Designing a nanobody against a putative NAD(P)H nitroreductase

The site on this putative NAD(P)H nitroreductase posed a problem of mixed chemistry. Its helices carried leucine, methionine and phenylalanine side chains among lysines and acidic residues, with loops on either side. A binder had to cover the greasy parts without stranding the neighbouring charges away from water.

Target sequence: MIFDIIKRRRSIFPAQYNDEPISRENIEKVLEAANFAPTHKKTEPWRFKVLQGEAKEKLGLFLSLKYMETDPKPKQFKVEKLIQNPKKAAAVIAICMQRDLQESVPEWEEVAATAMAVQNMWLCCTELGIGSYWSSPGLIKYMGDFFELNTGEVCLGFFYMGYTDEEIPVVSKGPWQEKVTWM

Starting nanobody: QVQLVESGGGSVQAGGSLRLSCAASGSTFGKPKMAWFRQAPGKGREGVAVIKKNPYYADAVKGRFTISQDNAKNTLYLQMNSLKPEDTAMYYCAAEGSPNGKRRSRAIDIDVYWGQGTQVTVSS

The predicted pose of the binder on its target:
């Protein structure tokens, strides 16, 4: 049931993925789930850019180039990781946010709505047996050089998707009671 | 549209030298950021060198490879000395370009341009 899916949801990283492709149908289900997220005044700020095949490789090469150009002491293992991670995933979804140009709601509400949309994607992936992970490296500030972003649109990170052959351990959480005040 | 054409690859014995060239043609606005990458058979593509004030080199090629640029000819070079069999790979030139003006589109517009590559084979 839904509670079991919530409890099973985990970050599953590209290094854990096998080579099995994800069907277009399953990617579409994940994106549809995101679109059911709530938004104040129905601004629906989430924008998703789906990368498969060559586009994933181009993303990795772009990120590695930006890292080598901008980092004062680039490390080769990180250059290699930036190249490989998008390639290892069956699909990569760039998570973008379109700010309402009339600013009808505070920006934090639109960031929160986009995060709720991504959480729906993660739960849907968990139900479908698809591993997934939201990465927000500092390099996302350069994504306007990779995509033609609309005015008021920003990239918030990358949602990696892939199947894994690994057994996924149960996650231990701290007590939720410590984060609750009863009034 | 920017096109990149690599040349200068070939077969050489270990210890030999090759000089790769990458000619950039087409419409560019300013000096594009340029780099060399390589991909060995059965391996992932890796960064080799990036042209900047203090050039970046991968650890495996430091002291043996030199990246340089001739802005008047819009050409990037990679001088490869003391070649080793592990340098055998397809070598790619890459350039970052910005689109002229913004587009109103949801289509992916990937601003990194790649050549078709030039093969370097180093025999022992």
């Amino acid at each position: 049931m839904i509670f079991d899916i919530i409890k099973r949801r985990r970050s599953i990283f590209p290094a854990q993925y096998n080579d099995e492709p994800i069907s277009r149908e399953n990617i579409e289900k994940v994106l549809e789930a995101a679109n059911f997220a709530p938004t104040h005044k129905k601004t629906e700020p989430w924008r998703f850019k789906v990368l498969q095949g060559e586009a994933k490789e181009k993303l990795g090469l772009f990120l590695s180039l930006k890292y080598m150009e901008t980092d004062p002491k680039p490390k080769q293992f990180k250059v290699e990781k930036l190249i490989q991670n998008p390639k290892k995933a069956a699909a990569v979804i760039a998570i973008c946010m379109q700010r309402d140009l009339q600013e009808s709601v505070p920006e934090w509400e639109e960031v929160a709505a986009t995060a709720m949309a991504v959480q729906n994607m993660w739960l849907c992936c968990t139900e479908l047996g698809i591993g997934s992970y939201w990465s927000s490296p500092g390099l996302i500030k350069y994504m306007g050089d990779f995509f033609e972003l609309n005015t008021g649109e920003v990239c918030l990170g990358f949602f990696y998707m892939g199947y894994t052959d690994e057994e996924i351990p149960v996650v231990s959480k701290g007590p939720w009671q410590e984060k609750v005040t009863w009034m | 549209q920017v096109q990149l054409v690599e040349s200068g690859g070939g077969s050489v014995q270990a210890g030999g030298s090759l000089r790769l060239s990458c000619a950039a043609s087409g419409s560019t606005f300013g000096k594009p950021k340029m780099a060399w990458f390589r991909q060995a058979p059965g391996k992932g593509r890796e960064g080799v060198a990036v042209i900047k004030k203090n050039p970046y080199y991968a650890d495996a090629v430091k002291g043996r490879f030199t990246i340089s640029q001739d802005n008047a000819k819009n050409t990037l070079y990679l001088q490869m000395n003391s070649l080793k069999p592990e340098d055998t790979a397809m070598y790619y030139c890459a350039a970052e370009g910005s689109p002229n003006g913004k587009r109103r589109s949801r289509a992916i517009d990937i601003d990194v341009y790649w050549g078709q590559g030039t093969q370097v084979t180093v025999s022992s």

The structures and binding outcomes here are all in silico predictions, not measurements. Residues are numbered sequentially along each chain, not by an antibody scheme. Each step made replacements in the template, meaning the best nanobody so far, and was compared with it.

Step 1. Val50Asp/Asp111Ser replaced a CDR2 valine resting on the target's Met68 and Glu69, and a CDR3 aspartate lying against its Asp145. Predicted binding was reduced, and no reliable pose emerged. A carboxylate beside a methionine and a glutamate would plausibly be unfavourable, but the two replacements could not be separated. The starting design remained the template.

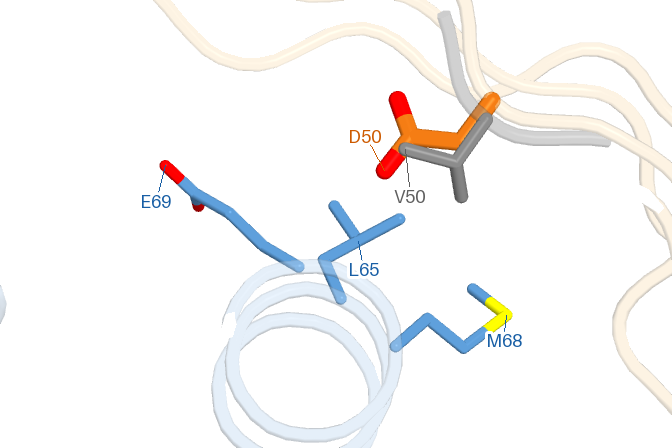
Val50Asp, with the old side chain in gray, the new one in orange and the target's Leu65, Met68 and Glu69 in blue. Each close-up shows one of several predicted models, with close polar atoms joined by dashes; the text follows the consensus of the predictions, so the two can differ.

Step 2. Tyr56Asn/Asp59Asn altered CDR2, where Tyr56 lay against the target's Met68 and Pro74, and Asp59 grazed its Gln76. The variant was a better predicted binder and became the template. Asn56 hydrogen-bonded to the target backbone at Met68 and Asp71, while Asn59 had no lasting contact. The pose shifted, bringing framework Phe37 onto the target's Ser64 and Val79. A small amide may have suited the exposed backbone better than a ring, though removing the charge at 59 could also have helped.

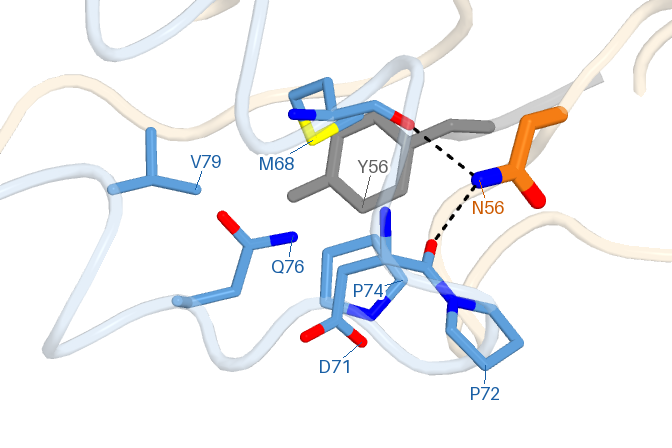
Tyr56Asn beside the target's Met68, Asp71, Pro72 and Pro74.

Step 3. Arg104Tyr/Asp109Lys changed two CDR3 residues: Arg104 only brushed the target's Glu148, and Asp109 had no stable contact. Predicted binding improved greatly, and both were carried forward. Lys109 lay against the target's Asp145 and Glu148, hydrogen-bonded to its Gly144 backbone and paired backbone to backbone with its Phe146. Binder Ala107 paired likewise with Glu148, while Tyr104 lightly touched the target's Glu54 and Lys58. Reversing a negative charge beside two acids probably helped the loop settle, although the tyrosine's share was unknown.

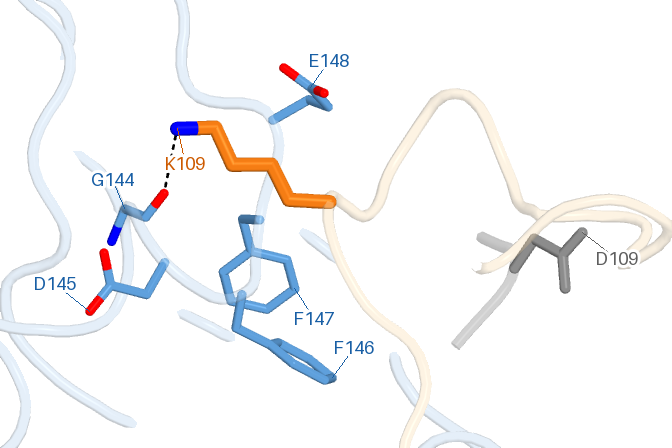
Asp109Lys with target residues Gly144 to Glu148, the old binder overlaid on the new pose.

Step 4. Ala35Leu enlarged a CDR1 residue that just reached the target's Leu65. The result was a much poorer predicted binder and was dropped. Leu35 did contact the target's Leu65 and Met68, but framework Phe37 lost Leu65 and Trp114 lost the target's Ile83. The extra bulk seemingly disturbed the fit of its neighbours.

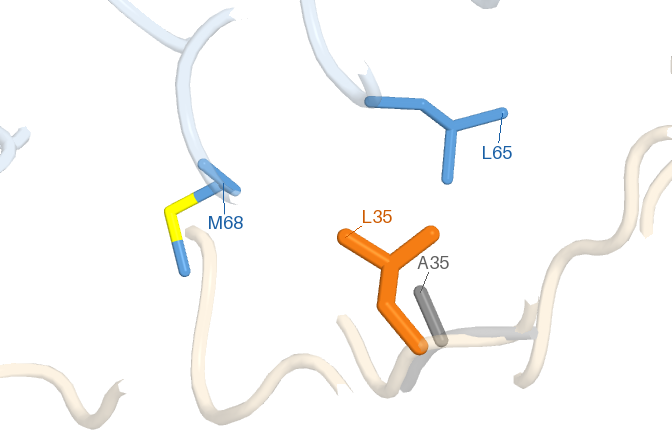
Ala35Leu facing the target's Leu65 and Met68.

Step 5. Val50Gln/Ile110Ser put polar groups in place of Val50, on the target's Met68, and CDR3 Ile110, on its Phe62 and Phe146. Predicted binding was sharply reduced, so neither was kept. Gln50 still touched Met68 and hydrogen-bonded to the target backbone at Leu65 and Glu69, but Ser110 left Phe62 and scarcely reached Phe146. Uncovering those rings was a likely cost, though the glutamine may have contributed.

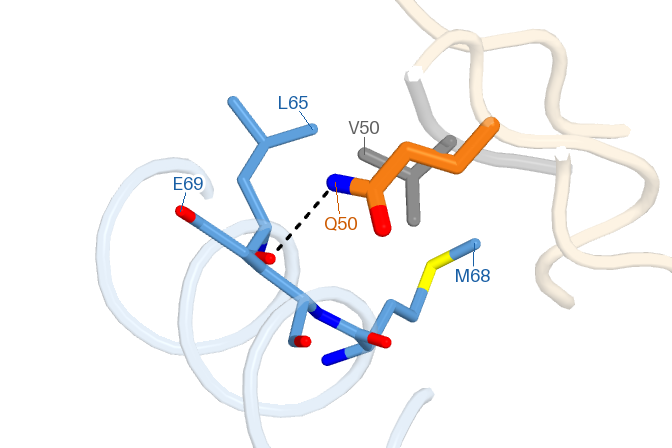
Val50Gln among the target's Leu65, Met68 and Glu69.

Step 6. Tyr113Leu replaced a CDR3 residue in marginal contact with the target's Lys58 and Leu61. Predicted binding was essentially unchanged, and the template stood. Leucine made the same faint contacts, suggesting that the ring had contributed little.

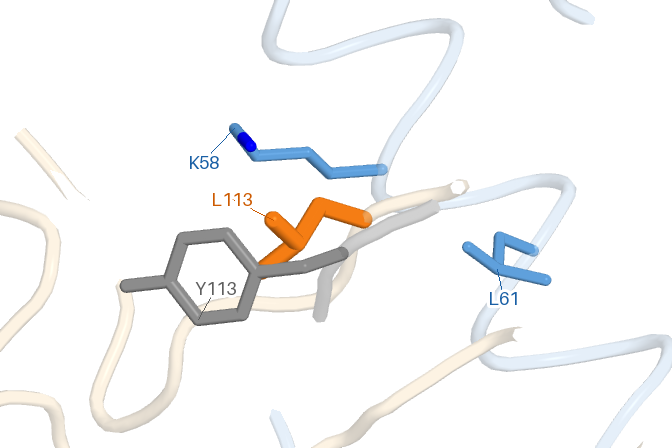
Tyr113Leu near the target's Lys58 and Leu61.

Step 7. Lys109Tyr removed the lysine that ran along the target from Gly144 to Glu148. This reduced predicted binding, and the lysine stayed. Tyr109 lay instead against the target's Ala55, Lys58 and Phe146. The backbone bond to Phe146 passed to binder Ile110, and Ala107 lost its bond to the target's Glu148. Without a positive charge near the acids, the loop apparently slipped out of register.

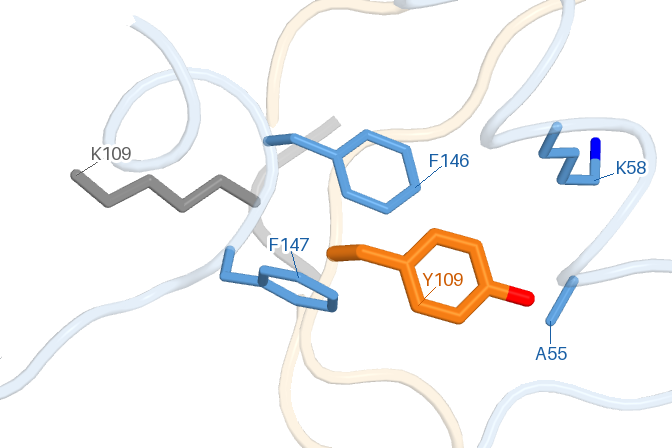
Lys109Tyr with the target's Ala55, Lys58, Phe146 and Phe147, the old binder overlaid on the new pose.

Step 8. Ile110Val trimmed one carbon from the side chain covering the target's Phe62 and Phe146. Predicted binding stayed about level, and isoleucine was retained. Valine still touched both rings, so a slightly smaller hydrophobic group seemed sufficient.

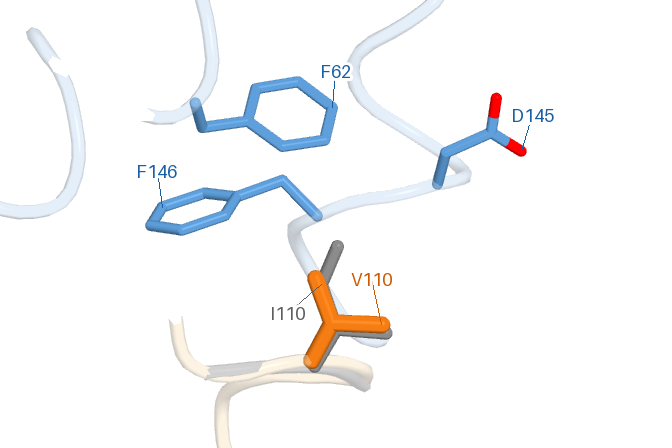
Ile110Val beside the target's Phe62, Asp145 and Phe146.

Step 9. Tyr57Thr replaced a CDR2 residue that only skimmed the target's Pro74. It gave a poorer predicted binder and was discarded. Thr57 had no persistent contact, and neighbouring Asn56 lost its hydrogen bond to the target's Asp71 backbone. The tyrosine may have supported the shape of CDR2.

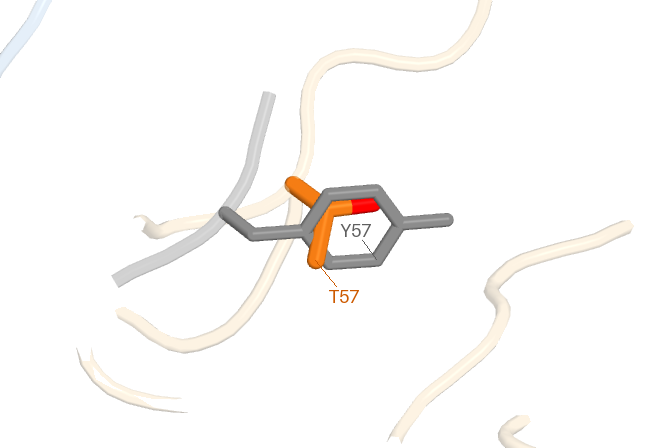
Tyr57Thr, with no target residue close enough to be drawn.

Step 10. Ile108Val shortened a CDR3 side chain resting on the target's Phe146. Predicted binding was effectively unchanged, as was the template. Val108 kept that contact, so the extra carbon appeared dispensable.

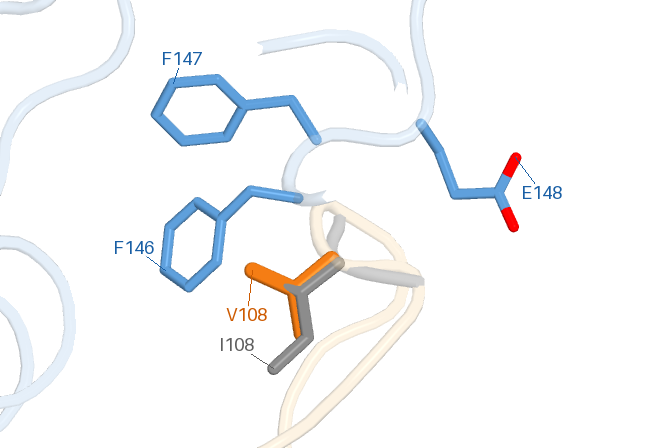
Ile108Val next to the target's Phe146, Phe147 and Glu148.

Step 11. Lys109His again replaced the lysine touching the target's Gly144, Asp145, Phe146 and Glu148. Predicted binding was reduced, and the variant was set aside. His109 kept the backbone pairing with Phe146 and hydrogen-bonded to the target backbone at Phe147 and Glu148, but no longer reached Gly144 or Asp145. Histidine is shorter and mostly neutral, so this result, like the tyrosine's, suggested a preference for a long, positive side chain.

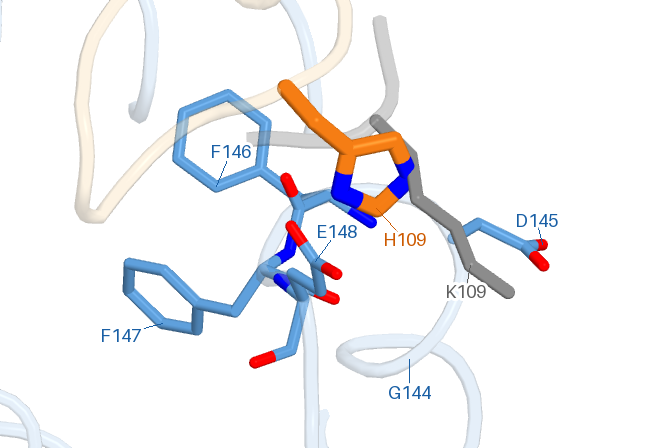
Lys109His along target residues Gly144 to Glu148.

Step 12. Lys33Asn replaced a CDR1 lysine that formed a salt bridge with the target's Glu69 but also sat near its Lys66. The variant was neither a better nor a poorer predicted binder, and was not adopted. Asn33 hydrogen-bonded to Glu69, while binder Lys52 took over both the salt bridge and the position near Lys66. The charge balance was probably little altered.

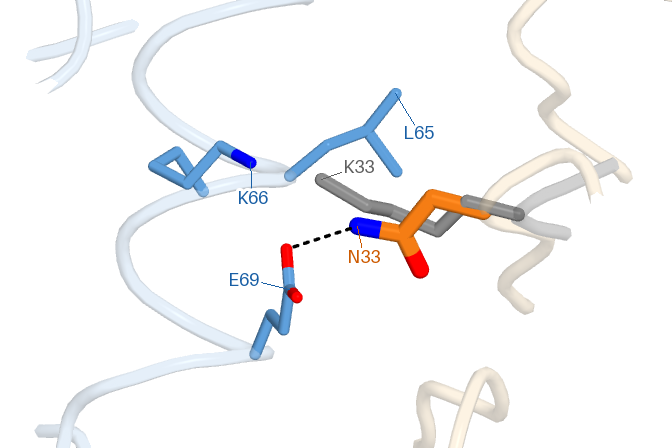
Lys33Asn near the target's Leu65, Lys66 and Glu69.

Step 13. Tyr104Phe/Asp111Trp took the hydroxyl from a residue grazing the target's Glu54 and Lys58, and replaced an aspartate salt-bridged to that lysine. Predicted binding was severely reduced, with no dependable pose, and the template was kept. Trading a charge partner for a bulky indole seemed the likelier cause, but neither replacement was tried alone.

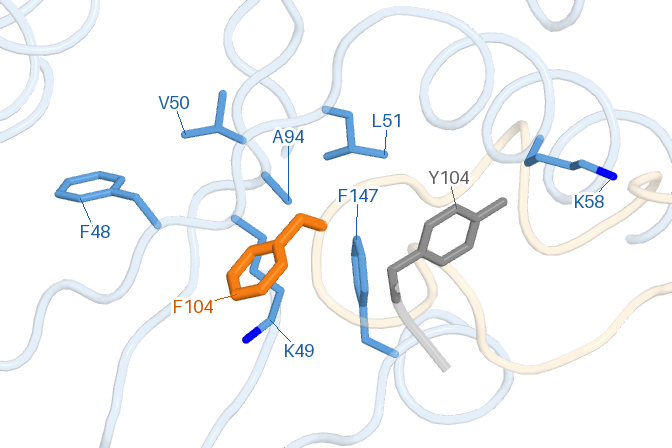
Tyr104Phe overlaid on the earlier design's pose, with target residues including Phe48, Leu51, Lys58 and Phe147.

Step 14. Lys102Pro/Ile108Phe changed a CDR3 lysine salt-bridged to the target's Glu54 and the isoleucine on its Phe146. Predicted binding was about the same, so neither was carried on. Pro102 made no regular contact, Phe108 touched the target's Phe146 and Phe147, and binder Lys109 lost its bond to the target's Gly144. Either these changes mattered little or they cancelled.

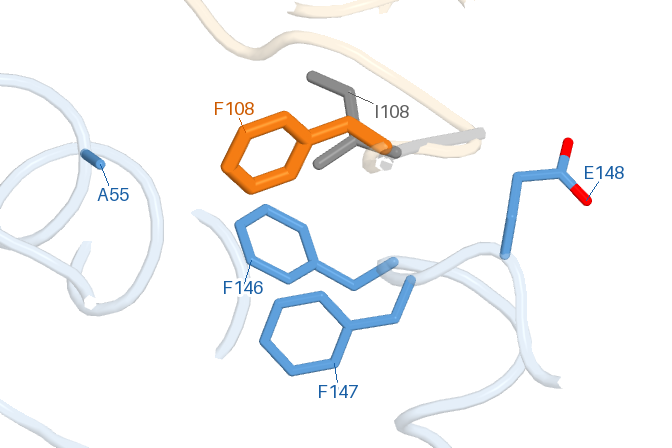
Ile108Phe with the target's Ala55, Phe146, Phe147 and Glu148.

Step 15. Tyr57Phe/Arg106Ile replaced two residues at the fringe, one brushing the target's Pro74 and the other its Glu148. The pair made a poorer predicted binder and was dropped. Phe57 had no steady contact, and Ile106 still only brushed Glu148. Such faint contacts did not explain the result, though losing the tyrosine hydroxyl or a positive charge near the acidic loop might have mattered.

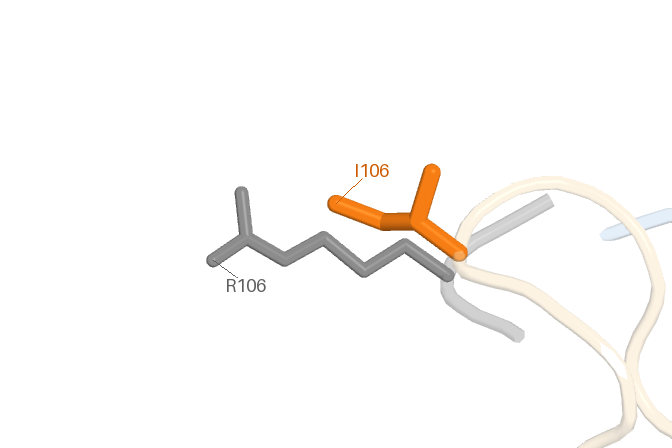
Arg106Ile, with no target residue near enough to be shown.

Step 16. Val112Leu lengthened a CDR3 residue that sat on the target's Lys58, Leu61 and Phe62 and hydrogen-bonded to Lys58 through its backbone. Predicted binding improved, making this the new template. Leu112 kept all those contacts and also reached the target's Phe146, probably filling the hydrophobic patch more completely. Binder Tyr104 gained a hydrogen bond to the target's Glu54 and Arg103 a salt bridge to its Glu148, but both had also appeared in step 6 without benefit.

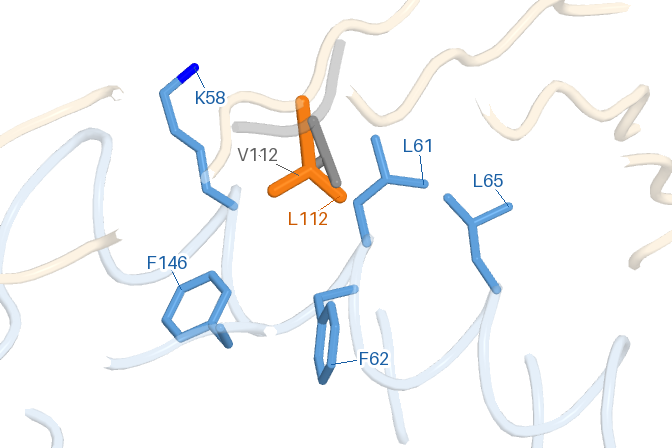
Val112Leu against the target's Lys58, Leu61, Phe62, Leu65 and Phe146.

Step 17. Lys52Arg/Ile108Phe replaced a CDR2 lysine just touching the target's Glu69 and the isoleucine, which now lay on its Phe146 and Phe147. Predicted binding was reduced, leaving the template as it was. Arg52 formed a salt bridge with Glu69, and Phe108 touched the target's Ala55 and Phe146 but not Phe147. Binder Lys33, Phe37 and Glu96 lost contact with the target's Leu65, Met68 and Phe62, respectively. That lost packing may have outweighed the new ion pair, and either replacement could have caused it.

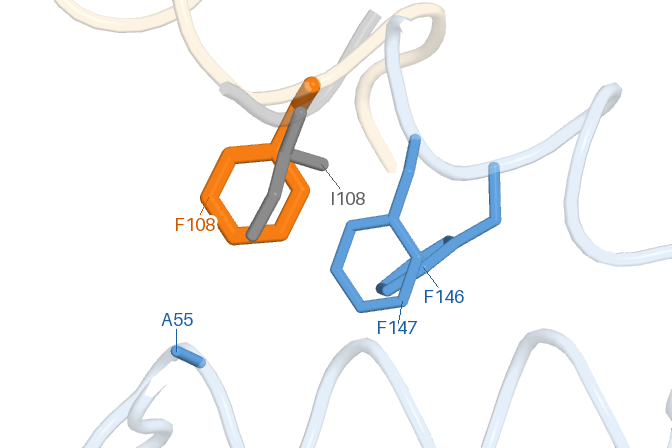
Ile108Phe beside the target's Ala55, Phe146 and Phe147.

The best design overall came from step 16 and carried Tyr56Asn/Asp59Asn/Arg104Tyr/Asp109Lys/Val112Leu. It was a far better predicted binder than the start, with a confidently modelled interface.

Final nanobody: QVQLVESGGGSVQAGGSLRLSCAASGSTFGKPKMAWFRQAPGKGREGVAVIKKNPNYANAVKGRFTISQDNAKNTLYLQMNSLKPEDTAMYYCAAEGSPNGKRYSRAIKIDLYWGQGTQVTVSS

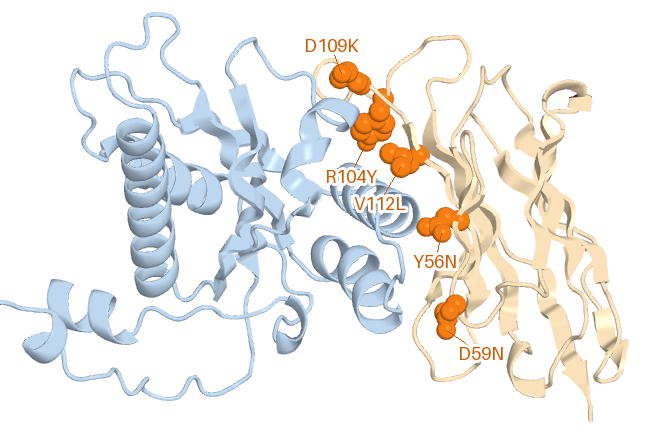
The final complex, with the target in pale blue, the binder in pale orange and side chains that differ from the start as orange spheres.

The predictions favoured hydrophobic side chains of well-matched size at the centre of this site. On the target's Phe62 and Phe146, that meant leucine at binder position 112 and isoleucine or valine at 110. Framework Phe37 and Trp114, never varied, together covered the target's Leu61, Leu65, Met68 and Ile83, with Val50 also on Met68 and a small alanine at 35.

Around that centre, the favoured design had polar partners: Lys109 beside the target's Asp145 and Glu148, CDR3 backbone bonds to its Phe146 and Glu148, Asp111 against its Lys58, and Asn56 on its backbone at Met68 and Asp71. Binder positions 33, 108 and 113 tolerated the single replacements tried.

The predictions argued against leucine at binder position 35, tyrosine or histidine at 109, and threonine in place of Tyr57. Less firmly, because these replacements came in pairs, they also disfavoured polar groups at 50 or 110 and the loss of Asp111.